The surface this nanobody covers on the ribonuclease P protein component from Actinomycetota combines a helical face with a neighbouring loop. The loop offers alanine, proline and phenylalanine, along with exposed backbone, while the helical face mixes nonpolar side chains with glutamate, threonine and asparagine.

Target sequence: MLGSESRLRRAGEFRDTMRQGVRAGRSCLVMHARKTELPPSRAGFIVSKAVGKAVVRNRVKRQLRHLAAAALPATPFPVDLVVRALPEASSGDLRTEFETALTACLNRLAA

Starting nanobody: QVQLQESGGGLVQAGGSLRLSCAASGNTISSYTMGWYRQAPGKEREFVAAIFINGYTYYADSVKGRFTISRDNAKNTVYLQMNSLKPEDTAVYYCASISLGYWGQGTQVTVSS

Backbone model:
Amino acid sequence: MLGSESRLRRAGEFRDTMRQGVRAGRSCLVMHARKTELPPSRAGFIVSKAVGKAVVRNRVKRQLRHLAAAALPATPFPVDLVVRALPEASSGDLRTEFETALTACLNRLAA
Amino acid sequence: QVQLQESGGGLVQAGGSLRLSCAASGNTISSYTMGWYRQAPGKEREFVAAIFINGYTYYADSVKGRFTISRDNAKNTVYLQMNSLKPEDTAVYYCASISLGYWGQGTQVTVSS
């Protein structure tokens, strides 16, 4: 479960991450990541009506929260992530795409 | 499921060297970003080194120039070569698959002055 201290909540934090961070696009999600000064690493999620009805959106958001909860404690430096679900997220391989997108972002931020 | 098993820890004098190994089973390590972490008594677990899927490496500032992470895909094993060890490096060292959140049990490294 993703605790409150590891959640992005404010619109400014989302905008800063998307504007200033690196971006990795996949078929069912787009990930933005920005290096931060202090732990913990945090994540925020954007799951619009384009993904589906409320039941589908809640399922996708829950899946993304579980993936982030596993990954954030192990990031090599503090990061803020913004993960935007695309319409394909309702049926796509969120696990693989989250992992490969995160790896791409972390590699670019570490360079 | 992925299982990670660390080895190579022990007692060493300051200035000495150790090589840690992390053998993985159940998955191929070349498909994941792998990392080393450490936790000293009474402190939070901290990042030490990572090796990315493409082979790029990244280190915490406190170990740069002294530690080297590498992997052997044929043996499905990640290594941490630790040189010029200091008492401050004393900790339990953990291997992890970063994006999957799998962790080993840890191996103790103790550096005496």

Residues are numbered sequentially along each chain, not by an antibody scheme. Every structure and binding outcome here comes from computation, not from experiment.

At the start, the binder's framework residues Tyr37 and Trp103 rest against target Ala74, and its Phe47 against target Pro76. In CDR2, the second of the binder's three variable loops, Phe52, Ile53, Tyr56 and Tyr58 spread across the target's loop and helix. In CDR3, Ile98 meets target Ala74 and Ser99 meets target Glu99. Each step edits the binder that is the running best, beginning with this one.

## Step 1: CDR1 and CDR3

Problem: Are Tyr32Lys, Thr33Leu, Ile98Asn and Ser99His together favourable or unfavourable for predicted binding?

Solution: Unfavourable. Binder Tyr32 and Thr33 only graze the target, while Ile98 and Ser99 lie against target Ala74 and Glu99. The variant cannot be placed with confidence, so its contacts are unknown. Making position 98 polar may cost nonpolar packing, but no single edit can be blamed.

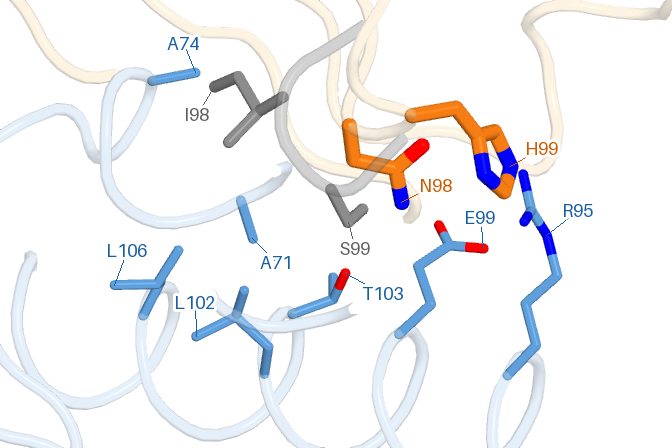
Ile98Asn and Ser99His overlaid on the earlier pose near target Ala74 and Glu99, with old side chains gray, new ones orange and target residues blue. The close-ups each come from a single predicted structure, whose polar contacts are dashed; a bond that most other predictions lack is treated as absent in the text.

## Step 2: Aromatic rings in CDR2

Problem: Going by the prediction, should the pair Phe52Leu and Tyr56Ile be avoided?

Solution: Yes, predicted binding drops. Binder Phe52 covers target Leu106, Asn107 and Ala110, and binder Tyr56 touches that alanine and hydrogen-bonds to its backbone. The replacements offer less surface and no hydroxyl, which may explain the loss, though there is no reliable pose to check.

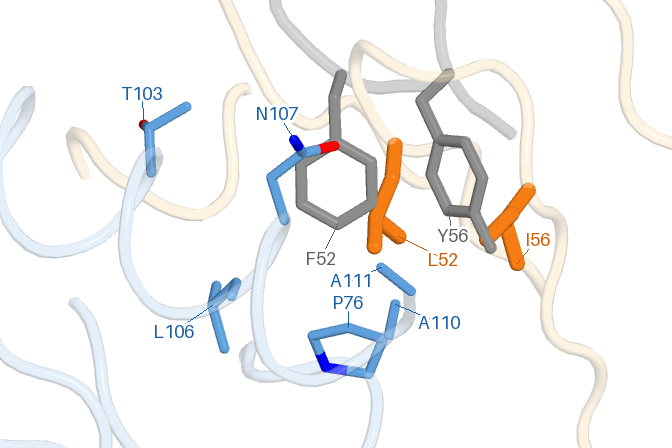
Phe52Leu and Tyr56Ile beside target Leu106, Asn107 and Ala110.

## Step 3: Positions 31, 98, 99 and 101

Problem: Say whether combining Ser31His, Ile98Gly, Ser99Thr and Gly101Asp raises predicted binding.

Solution: It doesn't; it lowers it. Binder Ser31 has no steady partner and Gly101 only brushes target Ala70, but the other edits alter side chains that meet target Ala74 and Glu99. The variant's placement is uncertain, leaving the cause unresolved.

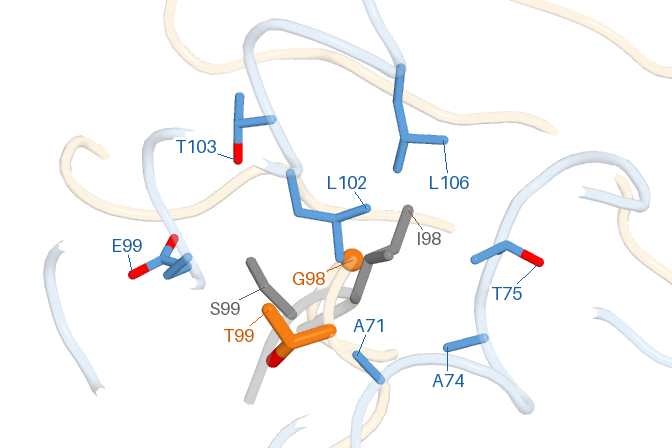
Ile98Gly and Ser99Thr overlaid on the earlier pose near target Ala74, Glu99 and Thr103.

## Step 4: Valine at 98

Problem: Up, down or flat: predicted binding after Ile98Val?

Solution: Up, and the edit enters the running best. Valine is branched and nonpolar like isoleucine, but one carbon smaller. It keeps the contact with target Ala74, and binder Ala50 now reaches target Pro76. The smaller side chain may let the surfaces settle closer.

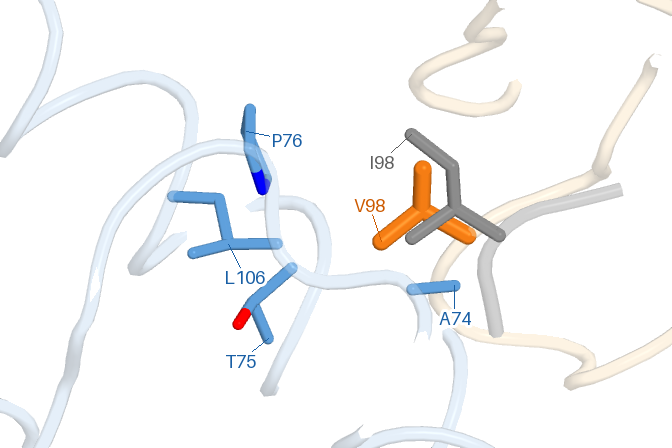
Ile98Val beside target Ala74 and Pro76.

## Step 5: All three CDRs

Problem: State whether the set Thr33Ser, Tyr56Val, Thr57Leu and Ser99Gly is favourable or unfavourable for modelled binding.

Solution: Strongly favourable, and all four edits are carried forward. Binder Ser99 had come to lie against target Glu99 and Leu102, with a hydrogen bond to target Thr103. Gly99 instead makes a backbone-to-backbone hydrogen bond with target Ala74. Binder Val98 moves from target Ala74 to Pro76, binder Ala50 loses that proline, and binder Tyr102 gains a hydrogen bond to target Glu99.

Among the other edited residues, Ser33 still skims target Thr103, Val56 gives up target Ala110, and position 57 remains without a steady contact. Glycine plausibly lets CDR3 approach the target's loop, but this step does not isolate it.

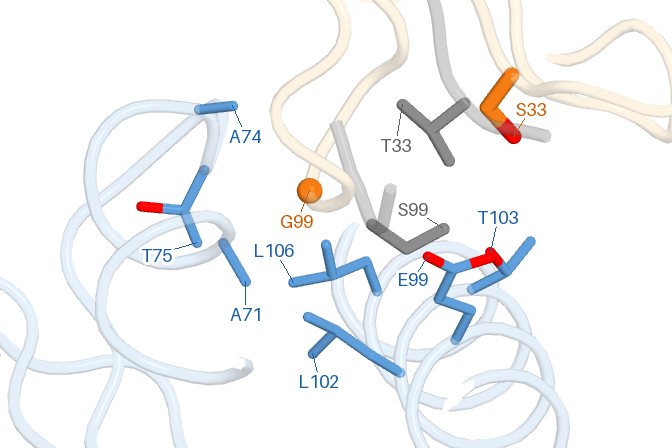
Ser99Gly and Thr33Ser near target Ala74, Glu99 and Thr103.

## Step 6: Positions 28 and 54

Problem: Do the predictions advise against Thr28Pro with Asn54Ser?

Solution: No, the pair boosts predicted binding, and both edits join the running best. Binder Asn54 already hydrogen-bonds to target Asn107, but Ser54 does so through its backbone as well as its side chain. Binder Ile53 gains packing against that asparagine, and binder Phe52 against target Pro76. The shorter serine may draw CDR2 closer. Position 28 has no steady contact before or after, so any contribution from proline is probably indirect.

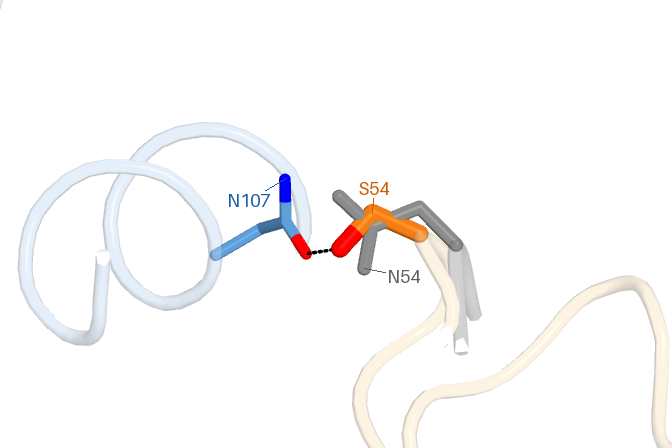
Asn54Ser beside target Asn107.

## Step 7: Arginine at 99

Problem: Does Gly99Arg raise predicted binding?

Solution: It doesn't; it lowers it sharply. Binder Gly99 lies close enough to target Ala74 for their backbones to bond, and with arginine no dependable pose emerges. That close approach probably leaves no room for a long side chain.

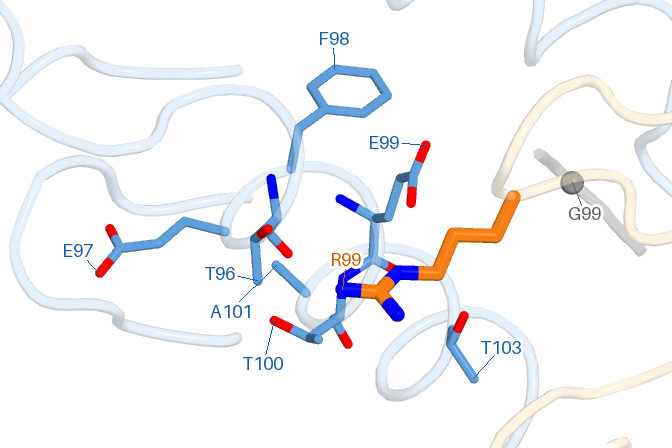
Gly99Arg overlaid on the earlier pose near target Glu99, Thr100 and Thr103.

## Step 8: CDR2 and CDR3

Problem: Is computed binding up, down or flat after Ile53Val, Tyr58Ile, Val98Leu and Leu100Glu?

Solution: Far down. The binder adopts a different pose. Its residue 53 leaves target Thr103 and Asn107 for Arg95, and its residue 98 leaves target Pro76 for Ala70. Binder Ile58 makes only glancing contacts where tyrosine covered target Pro76 and Phe77. Binder Glu100 grazes target His66, whereas leucine lay against target Glu99. Charge repulsion and the lost ring could both contribute.

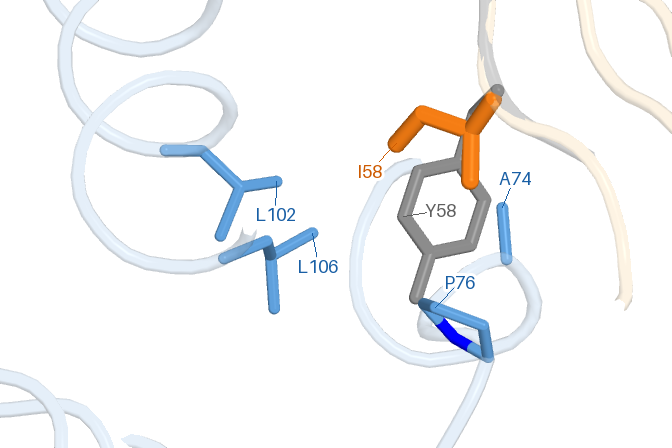
Tyr58Ile near target Ala74, Pro76, Leu102 and Leu106, with the old binder overlaid on the new pose.

## Step 9: Positions 54, 56, 99 and 101

Problem: Are Ser54Asn, Val56Tyr, Gly99Ser and Gly101Leu jointly favourable or unfavourable for predicted binding?

Solution: Very unfavourable. The pose shifts and new contacts appear, including binder Tyr56 with target Ala110, binder Ser99 with target Glu99 and Thr103, and binder Leu101 with target Glu99. However, the backbone hydrogen bonds from binder positions 54 and 99 disappear, as does packing by its Ile53 and Leu100. The new contacts apparently cannot replace those they displace.

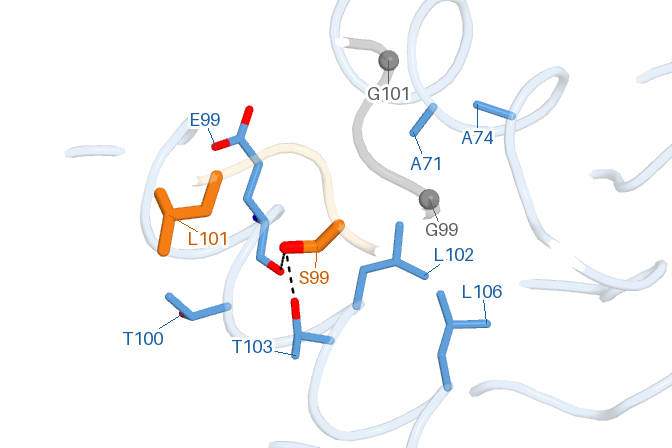
Gly99Ser and Gly101Leu near target Ala74, Glu99 and Thr103.

## Step 10: Positions 52 to 54 and 100

Problem: Should the combination Phe52Trp, Ile53Pro, Ser54Thr and Leu100Ile be avoided?

Solution: Yes, predicted binding drops steeply. Binder Trp52 keeps phenylalanine's partners and adds a hydrogen bond to the backbone of target Thr103, while binder Ile100 still meets target Glu99. But Pro53 loses most of isoleucine's packing, Thr54 holds target Asn107 without the backbone bond, and binder Tyr102 lets go of target Glu99. These losses seem to dominate, and tryptophan's own effect remains unknown.

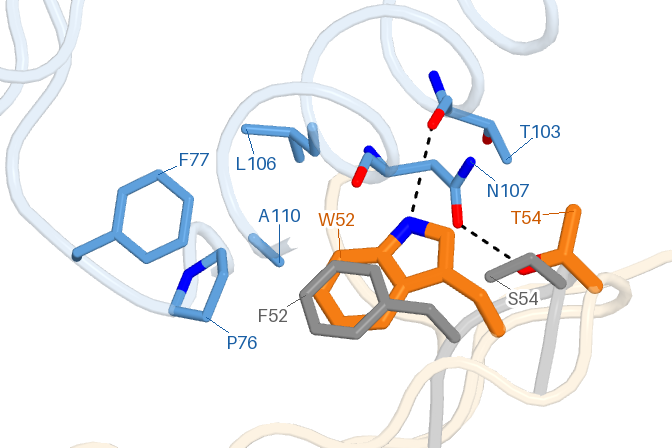
Phe52Trp and Ser54Thr near target Pro76, Thr103 and Asn107.

## Step 11: Phenylalanines in CDR3

Problem: Say whether Leu100Phe with Tyr102Phe raises modelled binding.

Solution: It doesn't; it lowers it greatly. Binder Phe100 rests on target Glu99 as leucine did. Phe102, however, lacks the hydroxyl that bonded to this glutamate and merely brushes target Arg95. CDR2 also loses contacts with target Pro76 and Asn107. The missing hydroxyl is a likely contributor, though the edits are not separated here.

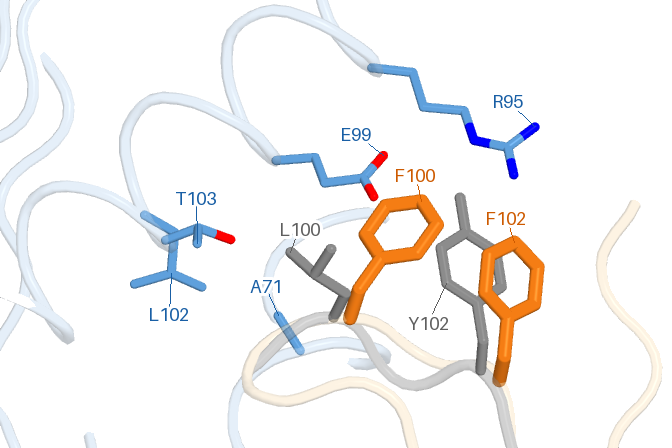
Leu100Phe and Tyr102Phe near target Arg95 and Glu99.

## Step 12: Phenylalanine at 99

Problem: Up, down or flat: expected binding after Gly99Phe?

Solution: Down by a wide margin. The arrangement in which binder Gly99 bonds to target Ala74 gives way to an uncertain pose. A neutral ring fares much like charged arginine, suggesting that the difficulty is space more than charge.

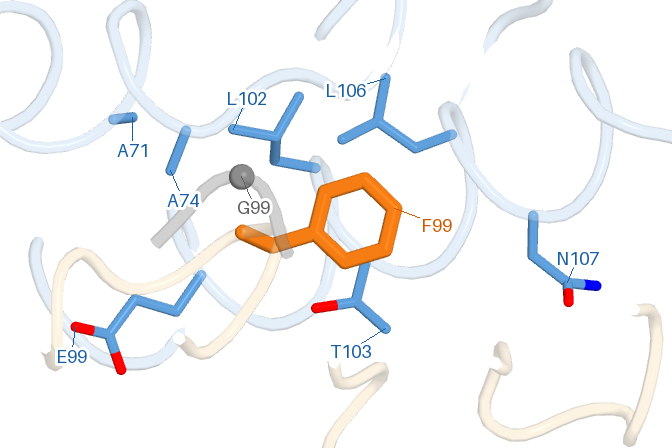
Gly99Phe overlaid on the earlier pose near target Ala74, Leu102 and Leu106.

## Step 13: Isoleucine at 102

Problem: State whether Tyr102Ile is favourable or unfavourable for computed binding.

Solution: Unfavourable. Binder Tyr102 both packs against target Glu99 and hydrogen-bonds to it, whereas isoleucine finds no lasting contact. Tyrosine's reach and its hydroxyl, a good donor for a carboxylate, appear to suit this site.

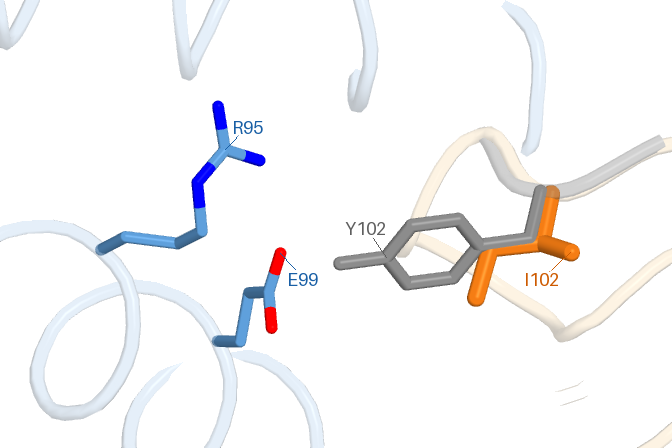
Tyr102Ile beside target Arg95 and Glu99.

## Step 14: Glutamine at 99

Problem: Is Gly99Gln an edit to avoid?

Solution: Yes, predicted binding falls a long way. Glutamine is flexible, polar and uncharged, yet it too yields no trustworthy pose. This supports the inference that the backbone contact with target Ala74 depends on having no side chain at binder position 99.

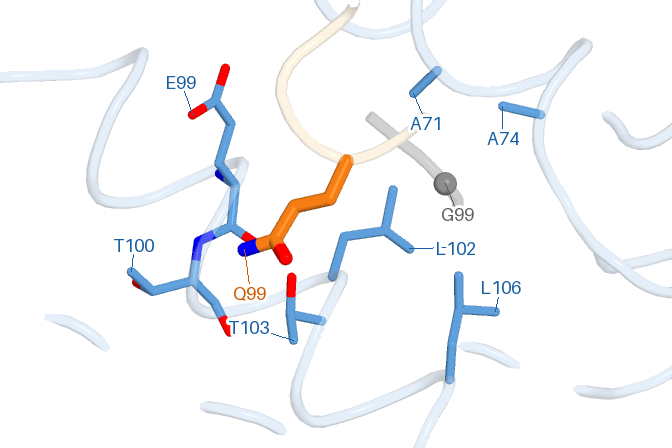
Gly99Gln overlaid on the earlier pose near target Ala74, Glu99 and Leu102.

## Step 15: Asparagine at 54

Problem: Does Ser54Asn on its own raise predicted binding?

Solution: It doesn't; it lowers it. Binder Asn54 still touches and hydrogen-bonds to target Asn107, but the backbone bond is gone, along with binder Ile53's packing there. Because binder Pro28 stays in place, this reversal shows that serine has a predicted benefit of its own.

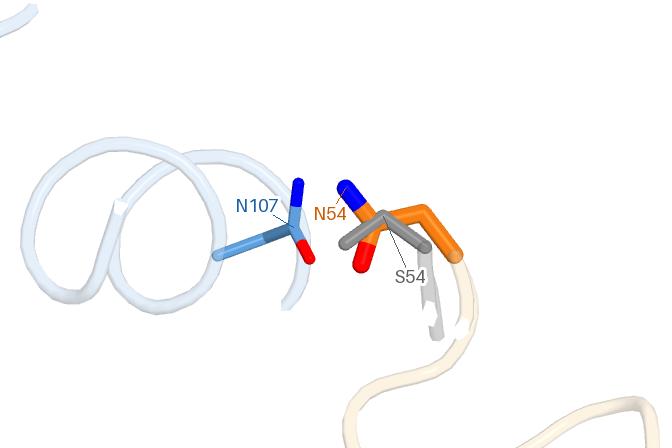
Ser54Asn beside target Asn107.

## Step 16: Valine at 54

Problem: Does modelled binding go up, go down or stay flat after Ser54Val?

Solution: It goes far down. Valine's side chain cannot hydrogen-bond, and the residue loses its hold on target Asn107. Binder Phe52 and Ile53 also lose target Pro76 and Asn107, respectively. The order of serine, then asparagine, then valine suggests that this position prefers to be both small and polar.

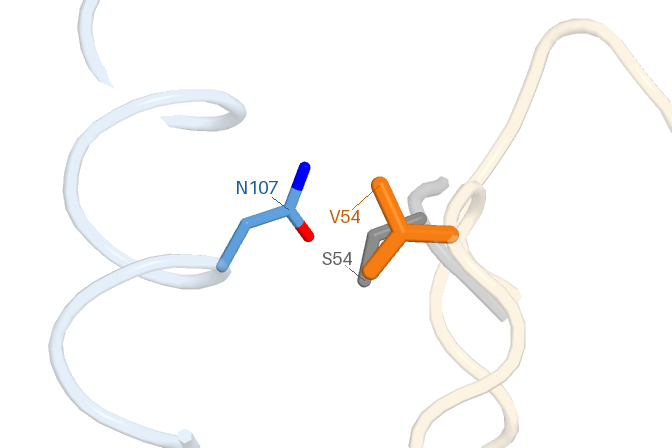
Ser54Val beside target Asn107.

## Step 17: Positions 54 and 99

Problem: Is Ser54Asn with Gly99Ile favourable or unfavourable for predicted binding?

Solution: Highly unfavourable. Binder Ile99 lies against target Glu99 and Leu102 but forfeits the backbone bond to target Ala74, while binder Asn54 scarcely reaches target Asn107. The binder's Ile53, Val98 and Tyr102 lose interactions too. The fall exceeds that for Ser54Asn alone, so isoleucine probably adds harm despite its new packing.

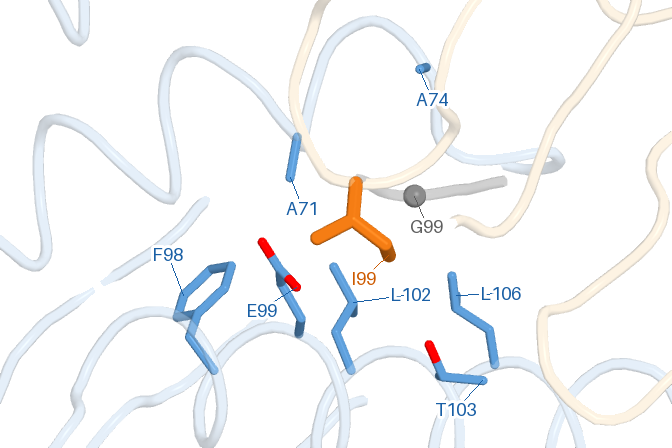
Gly99Ile near target Ala74, Glu99 and Leu102.

## Step 18: Positions 33 and 54

Problem: Should Ser33Tyr with Ser54Arg be avoided?

Solution: Yes, expected binding drops heavily. Binder Ser33 sits lightly by target Thr103, and binder Ser54 bonds to target Asn107. Either of the much larger replacements could crowd the interface, but the variant's pose is too uncertain to tell.

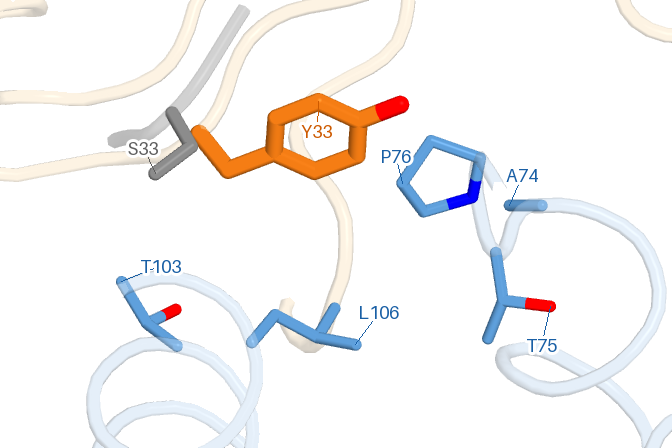
Ser33Tyr near target Pro76, Thr103 and Leu106.

## Step 19: Aspartate at 101

Problem: Say whether Gly101Asp raises computed binding.

Solution: It doesn't; it lowers it substantially. Binder Gly101 only skims target Ala70 and Ala74, whereas aspartate presses against Ala70. Meanwhile, binder Ile53 loses target Thr103 and Asn107, and binder Ser54 loses its backbone bond. Alanine's methyl group offers a carboxylate no polar partner, and the added bulk may nudge the binder enough to loosen CDR2.

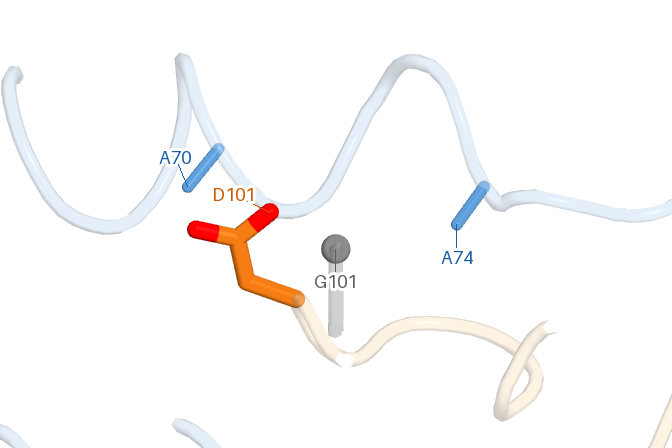
Gly101Asp beside target Ala70 and Ala74.

## What this target wants

The overall best is the design from step 6, carrying Thr28Pro, Thr33Ser, Asn54Ser, Tyr56Val, Thr57Leu, Ile98Val and Ser99Gly. Its interface is modelled with confidence, and it is predicted to bind far better than the starting nanobody.

Final nanobody: QVQLQESGGGLVQAGGSLRLSCAASGNPISSYSMGWYRQAPGKEREFVAAIFISGVLYYADSVKGRFTISRDNAKNTVYLQMNSLKPEDTAVYYCASVGLGYWGQGTQVTVSS

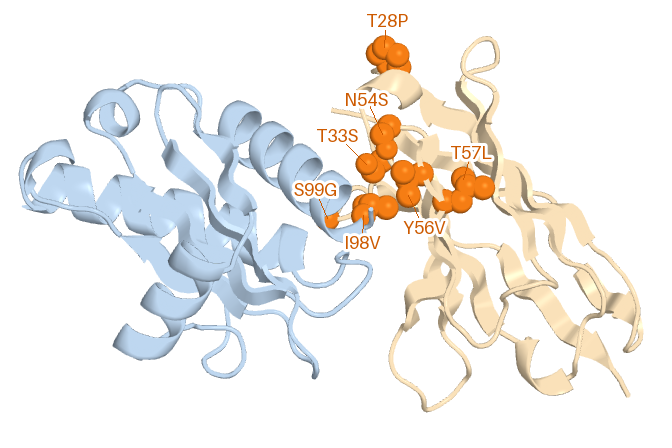
The whole final complex, with the target pale blue, the binder pale orange and side chains that differ from the start as orange spheres.

Against the target's loop, the predictions favour a close backbone approach surrounded by nonpolar packing. Binder position 99 is best as glycine, bonded to the backbone of target Ala74, and position 98 does better as valine than as isoleucine. The binder's aromatic Tyr37, Phe47, Tyr58 and Trp103 cover target Ala74, Pro76 and Phe77, although none is tested alone.

Along the helix, they favour a small polar serine at binder position 54 for target Asn107, and a hydrogen-bonding tyrosine at binder position 102 for target Glu99. The binder's Phe52, Ile53 and Leu100 supply the packing around these bonds, though they are only ever changed alongside other residues.

The predictions argue against adding a side chain at binder position 99, placing aspartate at 101, making 54 larger or nonpolar, and replacing the tyrosine at 102 with a nonpolar residue. On this surface, they favour preserving the close backbone hydrogen bonds over gaining contacts with bigger side chains.